# Designing a minibinder against a Photobacterium SixA phosphatase

The target was a SixA phosphatase family protein from Photobacterium, possibly just one domain of it. Its binding site combined a largely hydrophobic stretch of β-strand near the C-terminus with the end of a helix and neighbouring loops. The binder was a helical miniprotein of 73 residues.

Target sequence: MKLLYIVRHAKSSWDDPDLDDHDRPLNQRGLDNAADMAKRFSAWQALPQRILSSTAERAFQTAQFFEQALHPHPTELATTVGLYTDNAHEVVEIIQSVADEVDRLMVVCHNPAINELVARLGLKTENVPTCGVIVFAVHTQQWQAFGPENSQLLFFDYPKRLQ

Starting binder: MKIEELSKDDLEILIIVYEMAKFYLKKYGPDGLEFVLDSDTPVSKLMRQYLIEEPEAFTELYEKARALLEALQ

The predicted pose of the binder on its target:
Amino acid sequence: MKLLYIVRHAKSSWDDPDLDDHDRPLNQRGLDNAADMAKRFSAWQALPQRILSSTAERAFQTAQFFEQALHPHPTELATTVGLYTDNAHEVVEIIQSVADEVDRLMVVCHNPAINELVARLGLKTENVPTCGVIVFAVHTQQWQAFGPENSQLLFFDYPKRLQ
Amino acid sequence: MKIEELSKDDLEILIIVYEMAKFYLKKYGPDGLEFVLDSDTPVSKLMRQYLIEEPEAFTELYEKARALLEALQ
Repeated sequence: MKLLYIVRHAKSSWDDPDLDDHDRPLNQRGLDNAADMAKRFSAWQALPQRILSSTAERAFQTAQFFEQALHPHPTELATTVGLYTDNAHEVVEIIQSVADEVDRLMVVCHNPAINELVARLGLKTENVPTCGVIVFAVHTQQWQAFGPENSQLLFFDYPKRLQ
Repeated sequence: MKIEELSKDDLEILIIVYEMAKFYLKKYGPDGLEFVLDSDTPVSKLMRQYLIEEPEAFTELYEKARALLEALQ
């Protein structure tokens, strides 16, 4: 059995109009929410072996908060431009290409791809908020077989859920 | 339901989510577990049962699950 943790990046800044979208960093609320959600996530018994992030600055910064909260637990943090996408199918293809030695995978990426993906996997929500975390059990030994038919929703949390 | 009725996969899921559930229960009370408690999964049903009927035994749930999983191997 595999675990998949899907994270929407934390809230980004629009303060610098000269930055390309790819390079927009987290804003202060995004920094605070990423720290809080990473701390909550560290309470999980099973922690990711790999965090795969979009190359976008806001996604990579979010992923770094999660990776840092796991120390000294060994976790590989990597980026791919393939997660810098609006297309849920492209996110699925990236997940399906992960090496099968990885049993616990976190992906950090973007809406609207996340909303479409998690709806297909069985999460009933209108929107995944920024820094929302969704956890699935995937009943397979091979990431290539990952899909709705073998995914079981375990948990969904986000910064304001309990406020 | 009895914990001995859980499948191997459901025992693994219980172990995985237990510490998260304990954290949310301690910090936020039962509302912190709303998503877990409202599910129809075997793990959710068992956790809800322990929280309502056997709250003193909830702290031992992890060790019980680990012992049962070890016995299945």

Each effect described here came from a model's assessment of a predicted interface, so neither structures nor outcomes were measured. Every variant was built on the working design, the best one up to that point, and compared with it. Mutations always refer to the binder.

## Helix 1 and the surface around target W44 and F155

The first variant was M20→G, in the middle of helix 1, where methionine rested against target W44 and F155. Predicted affinity fell. Glycine only grazed target A43 and W44, so the likely costs were lost hydrophobic contact and a more flexible helix. The starting binder remained the working design.

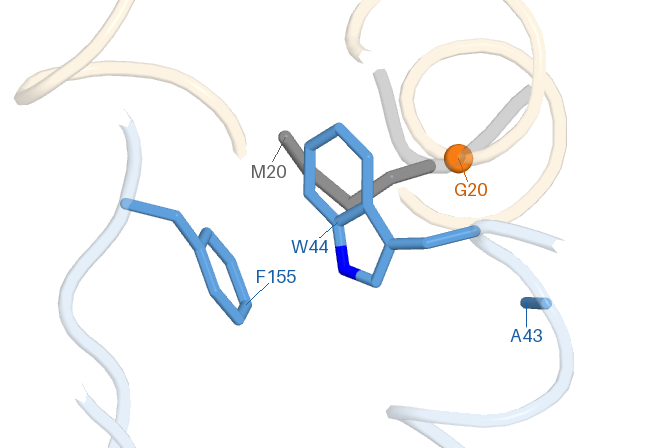
M20→G beside target A43, W44 and F155, with the old side chain in gray, the new in orange and target residues in blue. Throughout, dashed lines are the polar contacts of just the one model drawn; the text goes by what most predictions agree on, which may be fewer bonds.

Y24→N/Y28→F changed two tyrosines farther along the helix. Y24 lay against target F155, D157 and L162 and hydrogen-bonded to D157, while Y28 touched L162. The pair was predicted to impair binding and was dropped. N24 kept the hydrogen bond but lost the ring's packing, and F28 still reached target L162. Binder D9 also left target H139. The missing ring at 24 was a plausible cause, though neither mutation was tested alone.

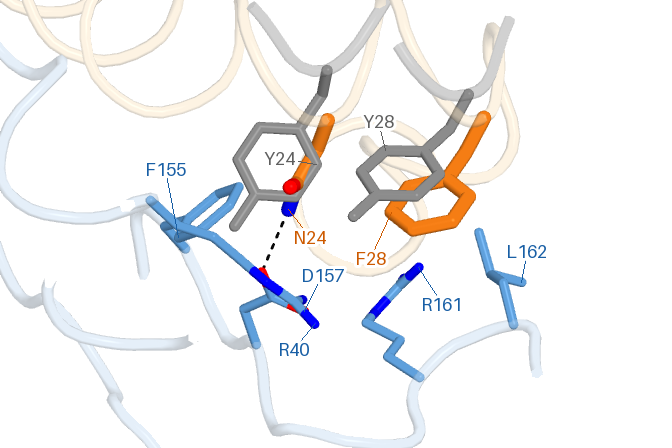
Y24→N/Y28→F with target R40, F155, D157, R161 and L162.

D9→H/Y24→M replaced the same tyrosine along with D9, which touched and hydrogen-bonded to target H139. Predicted affinity fell steeply, and the working design stood. H9 preserved both interactions, whereas M24 retained only target F155. Binder K27 also came close to the like-charged target R40. Together, the two variants at 24 suggested that tyrosine suited this spot by offering both a broad ring and a hydrogen-bond donor.

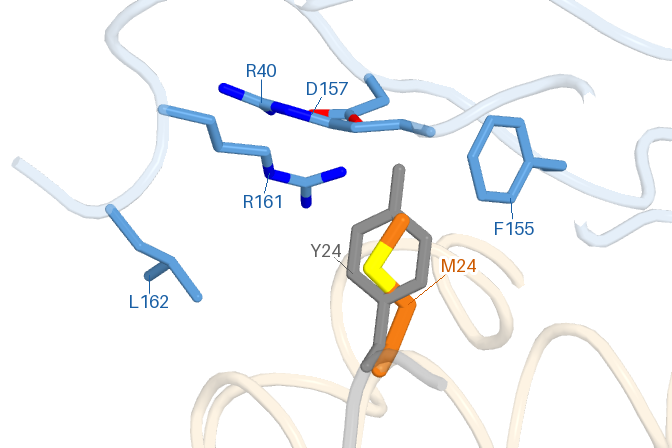
Y24→M with target R40, F155, D157, R161 and L162.

## Helices 4 and 2, and position 20

Y62→R altered a helix 4 residue that had no steady target contact at this stage. It was predicted to impair binding and was not kept. Arginine found no steady partner either, while binder I16 lost target A46 and the backbone of binder G32 lost its hydrogen bond to target R161. The effect may have come from a shift in how the binder sat.

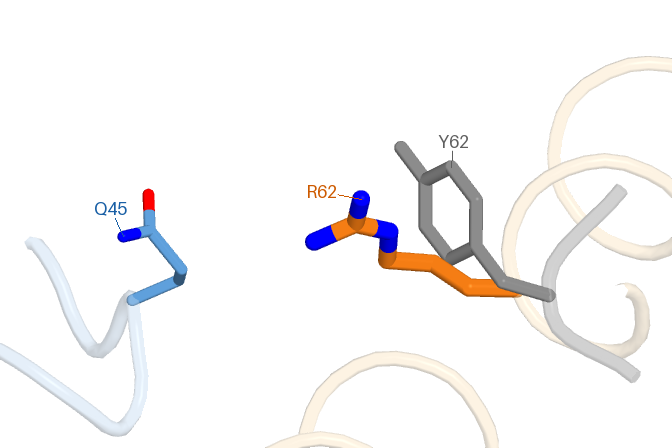
Y62→R near target Q45.

M20→G/F35→K again removed the methionine from target W44 and F155, this time along with a helix 2 phenylalanine that only skimmed target L123, L154, F155 and F156. Predicted affinity rose, and this became the working design.

G20 formed a backbone-to-backbone hydrogen bond with target A43. K35 lay against target L162 and made a backbone hydrogen bond to R161, while binder G32 lost its own. Next door, binder V36 gained contact with target D157 and L162 and a backbone-to-backbone bond with F156. Since M20→G alone had been unfavourable, F35→K made the difference in this background, probably by letting helix 2 settle against the target strand.

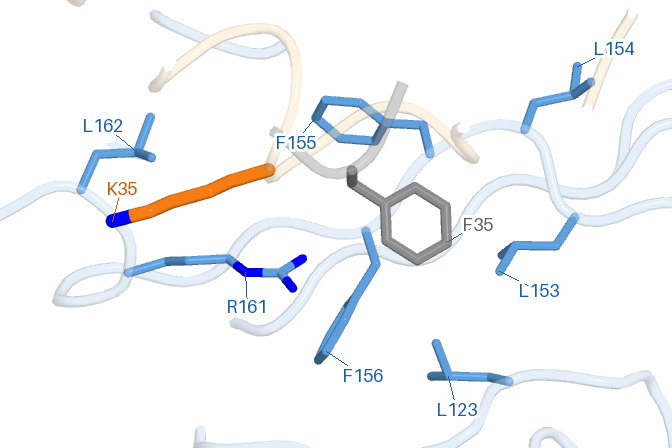
F35→K with target L123, L153, L154, F155, F156, R161 and L162.

G20→A/R66→E changed the new glycine, bonded to target A43, and a helix 4 arginine with no steady target contact. The combination was predicted to improve binding, and both mutations were carried forward. A20 gave up the A43 bond and nestled against target W44, which binder I16 also reached, while E66 made no steady contact. Alanine plausibly steadied the helix and added a little hydrophobic surface, but a contribution from the charge reversal at 66 could not be excluded.

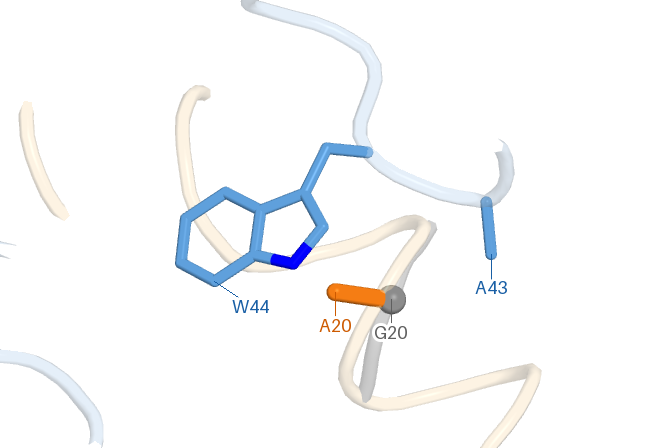
G20→A beside target A43 and W44.

## The loop along the target strand

D38→A lay in the loop after helix 2. The aspartate sat against target L153 and L154, and its backbone hydrogen-bonded to that of L154. Predicted affinity rose, and the mutation joined the working design. Alanine kept all of those interactions, and binder V17 gained contact with target L154. The likely benefit was removing a charge from beside two leucines, where a carboxylate would shed water with little in return.

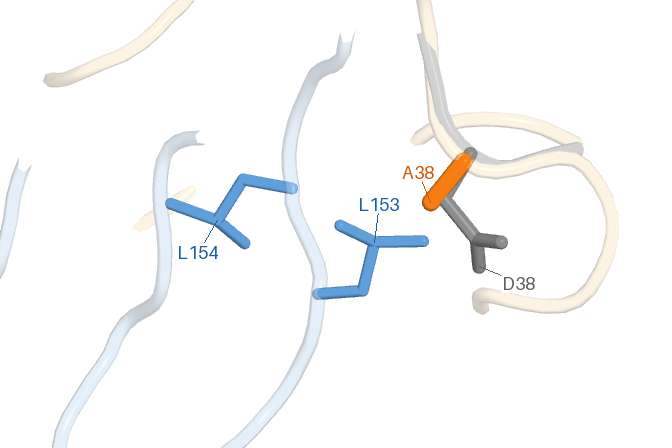
D38→A against target L153 and L154.

## The face and flanks of helix 1

F23→Y added a hydroxyl to a ring lying against target R40 and A43. Predicted affinity was essentially unchanged, so phenylalanine stayed. Tyrosine touched the same residues and made no new hydrogen bond, suggesting that the ring supplied the useful contact.

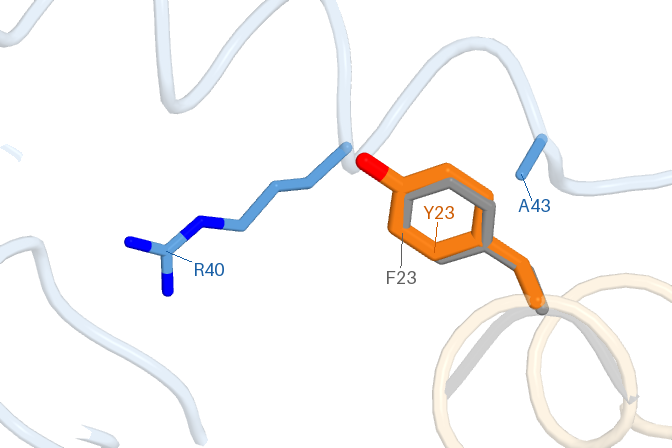
F23→Y with target R40 and A43.

A21→Q/Q49→E changed positions in helices 1 and 3, neither in steady contact with the target. The variant was predicted to impair binding severely and was set aside. Neither new residue reached the target, yet binder V17 lost target L154, Y24 lost target R40, and Y62 lost a hydrogen bond it had by now formed to target Q45. A bulkier residue at 21 may have disturbed the binder's own packing, but the contacts did not establish a cause.

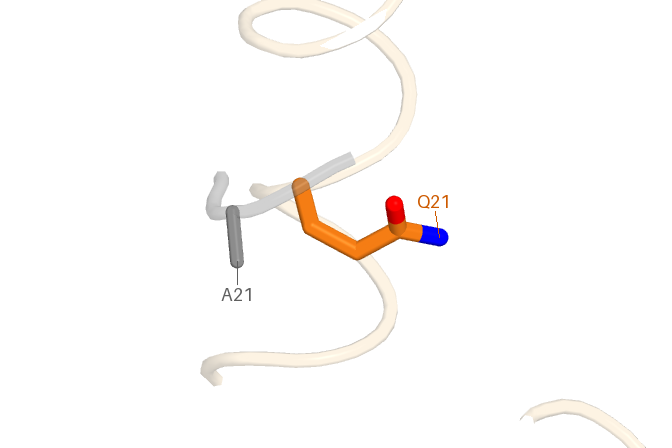
A21→Q, with no target residue close enough to be drawn.

I15→Q/E19→Q involved two helix 1 residues near target Q45, which I15 brushed and E19 leaned on. Predicted affinity fell, and both were discarded. Q19 kept its contact, Q15 had no steady one, and binder D9 slipped away from target M1. These small changes did not clearly explain the result.

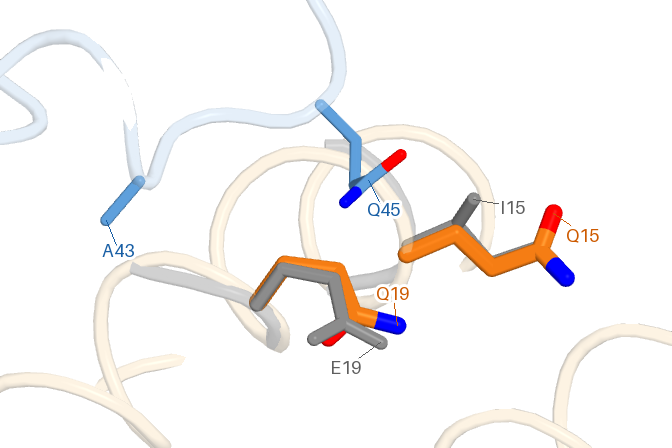
I15→Q/E19→Q near target A43 and Q45.

## The strand edge and the helix beside it

V36→A/A38→D changed both residues that hydrogen-bonded to the target strand's backbone. V36 bonded to target F156 and touched F155, D157 and L162, while A38 bonded to L154 and touched L153 and L154. Predicted affinity dropped sharply, so the working design was retained.

Both backbone bonds disappeared. A36 reached only target F155, and D38 scarcely met L153. Aspartate was already the less favoured residue at 38, but it had kept its backbone bond when valine occupied 36. That suggested the valine helped hold the whole segment in place.

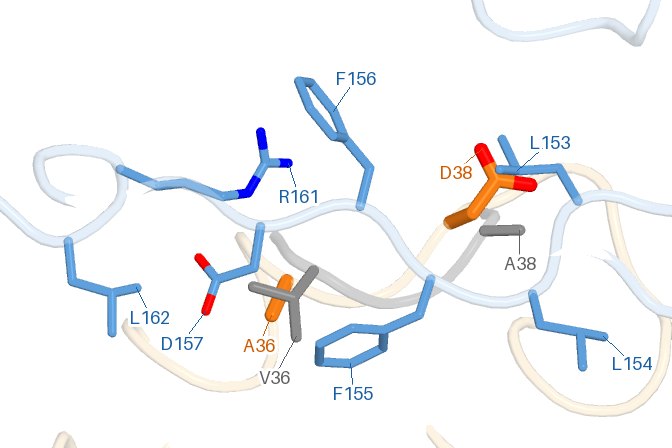
V36→A/A38→D with target L153 through D157, R161 and L162.

I13→L/T41→G paired a helix 1 residue resting on target M1 and L154 with a loop residue that lightly touched target Q152 and L153. A large fall in predicted affinity followed, and neither was kept. L13 had the same partners, and G41 grazed only target Q152. The loop made new contacts with the strand, but binder D9 lost target M1 and H139, and V17 lost target L154. Either leucine's different shape or glycine's flexibility could have displaced helix 1.

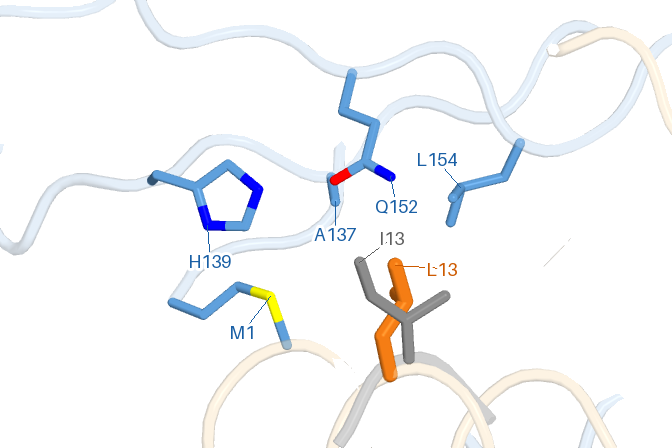
I13→L with target M1, A137, H139, Q152 and L154.

A20→R/A38→P replaced the alanine against target W44 and the alanine lying along target L153 and L154. It was predicted to impair binding greatly and was rejected. R20 reached target W44 and F155, but binder F23 and Y24 lost target R40, perhaps because of the added bulk and positive charge. P38 touched only target L153, and the bond to L154 was gone. Proline has no backbone NH to donate and restricts the loop's shape, making it another likely contributor.

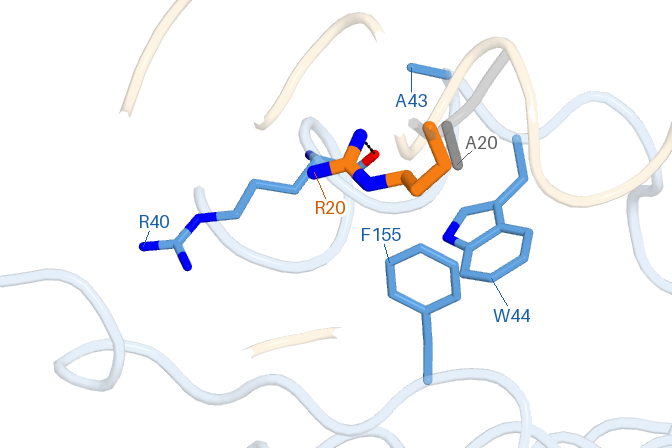
A20→R with target R40, A43, W44 and F155.

## Helix 3, the loop and the rim

L51→M changed a helix 3 residue with no steady target contact. Predicted affinity held about level, and leucine stayed. Methionine also remained off the interface, consistent with a tolerated swap between similar hydrophobic side chains.

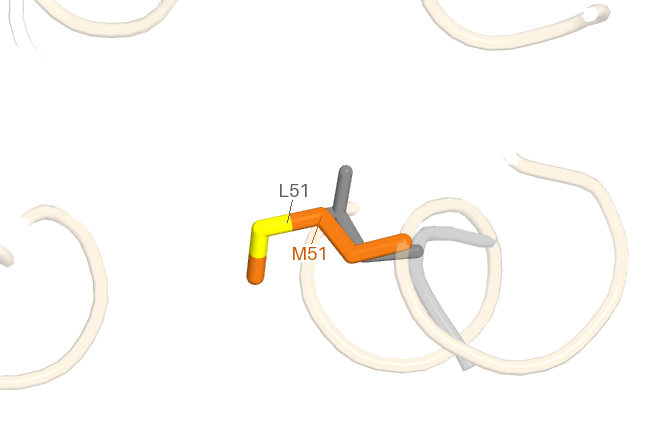
L51→M, with no target residue near enough to be drawn.

K35→D/A38→Y altered the lysine engaging target R161 and L162 and the alanine against target L153 and L154. Predicted affinity fell substantially, leaving the working design as it was. Y38 kept the backbone bond to target L154 and touched L123 and L153. D35 only skimmed target F156 and R161, and both it and binder V36 were out of contact with L162. Aspartate may have been too short to replace lysine's aliphatic stem, although crowding by tyrosine could also have mattered.

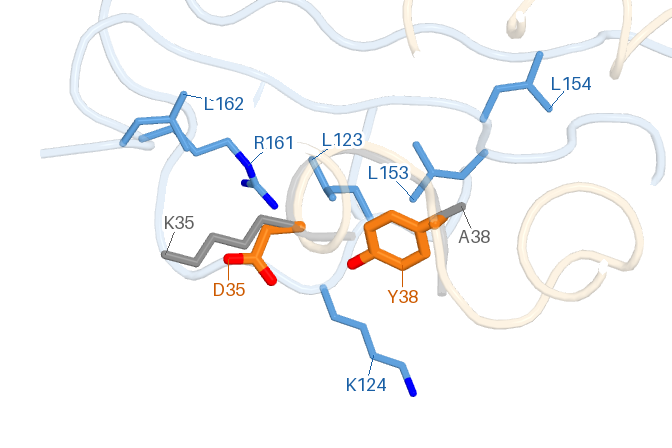
K35→D/A38→Y with target L123, K124, L153, L154, R161 and L162.

E19→P replaced the helix 1 glutamate lying against target Q45. Predicted affinity barely moved, and glutamate was retained. P19 still touched Q45, though binder Y62 no longer lay against it. The charge at 19 therefore seemed dispensable, but the contacts did not explain why a helix-disrupting residue was tolerated.

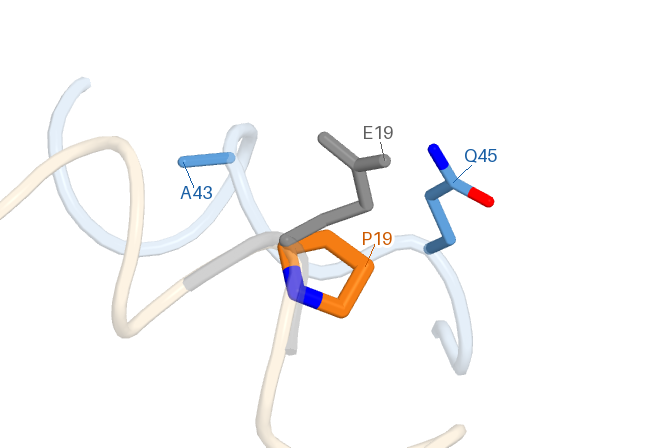
E19→P near target A43 and Q45.

## What this target wants from a binder

The best design carried M20→A/F35→K/D38→A/R66→E. Its predicted affinity was far above that of the starting binder, and its interface was modelled with confidence.

Final binder: MKIEELSKDDLEILIIVYEAAKFYLKKYGPDGLEKVLASDTPVSKLMRQYLIEEPEAFTELYEKAEALLEALQ

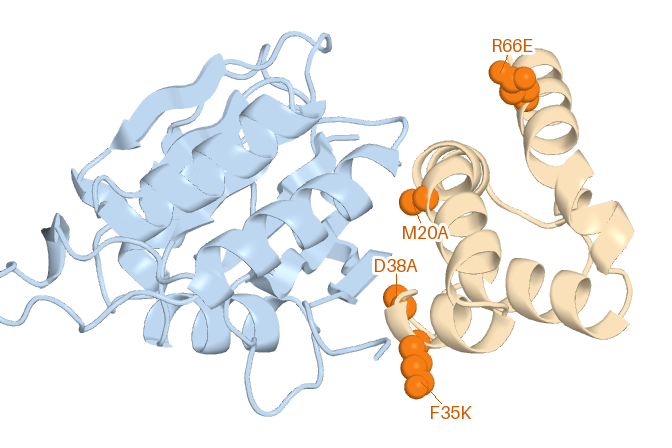
The final complex, with the target in pale blue, the binder in pale orange and side chains that differ from the start as orange spheres.

The predictions favoured a binder segment lying closely along the target strand, with backbone hydrogen bonds from V36 to target F156 and from A38 to target L154. That went with valine at 36, a small uncharged residue at 38, and lysine at 35 beside target R161 and L162.

On helix 1, the favoured design placed hydrophobic I13, I16 and V17 across target M1, L3, W44, A46 and L154, with a small alanine at 20 against W44. Either phenylalanine or tyrosine served at 23, against target R40 and A43. Tyrosine at 24 both covered target F155 and hydrogen-bonded to D157. At the rim, binder Y28 and Y62 hydrogen-bonded to target R40 and Q45, respectively.

The predictions argued most directly against aspartate at 38, arginine at 62, and glycine at 20 without the accompanying change at 35. Paired mutations also cast doubt on losing the ring at 24, shrinking 36, arginine at 20, aspartate at 35, and proline or tyrosine at 38. Even positions without steady target contact called for care, since changing them sometimes lowered predicted affinity considerably.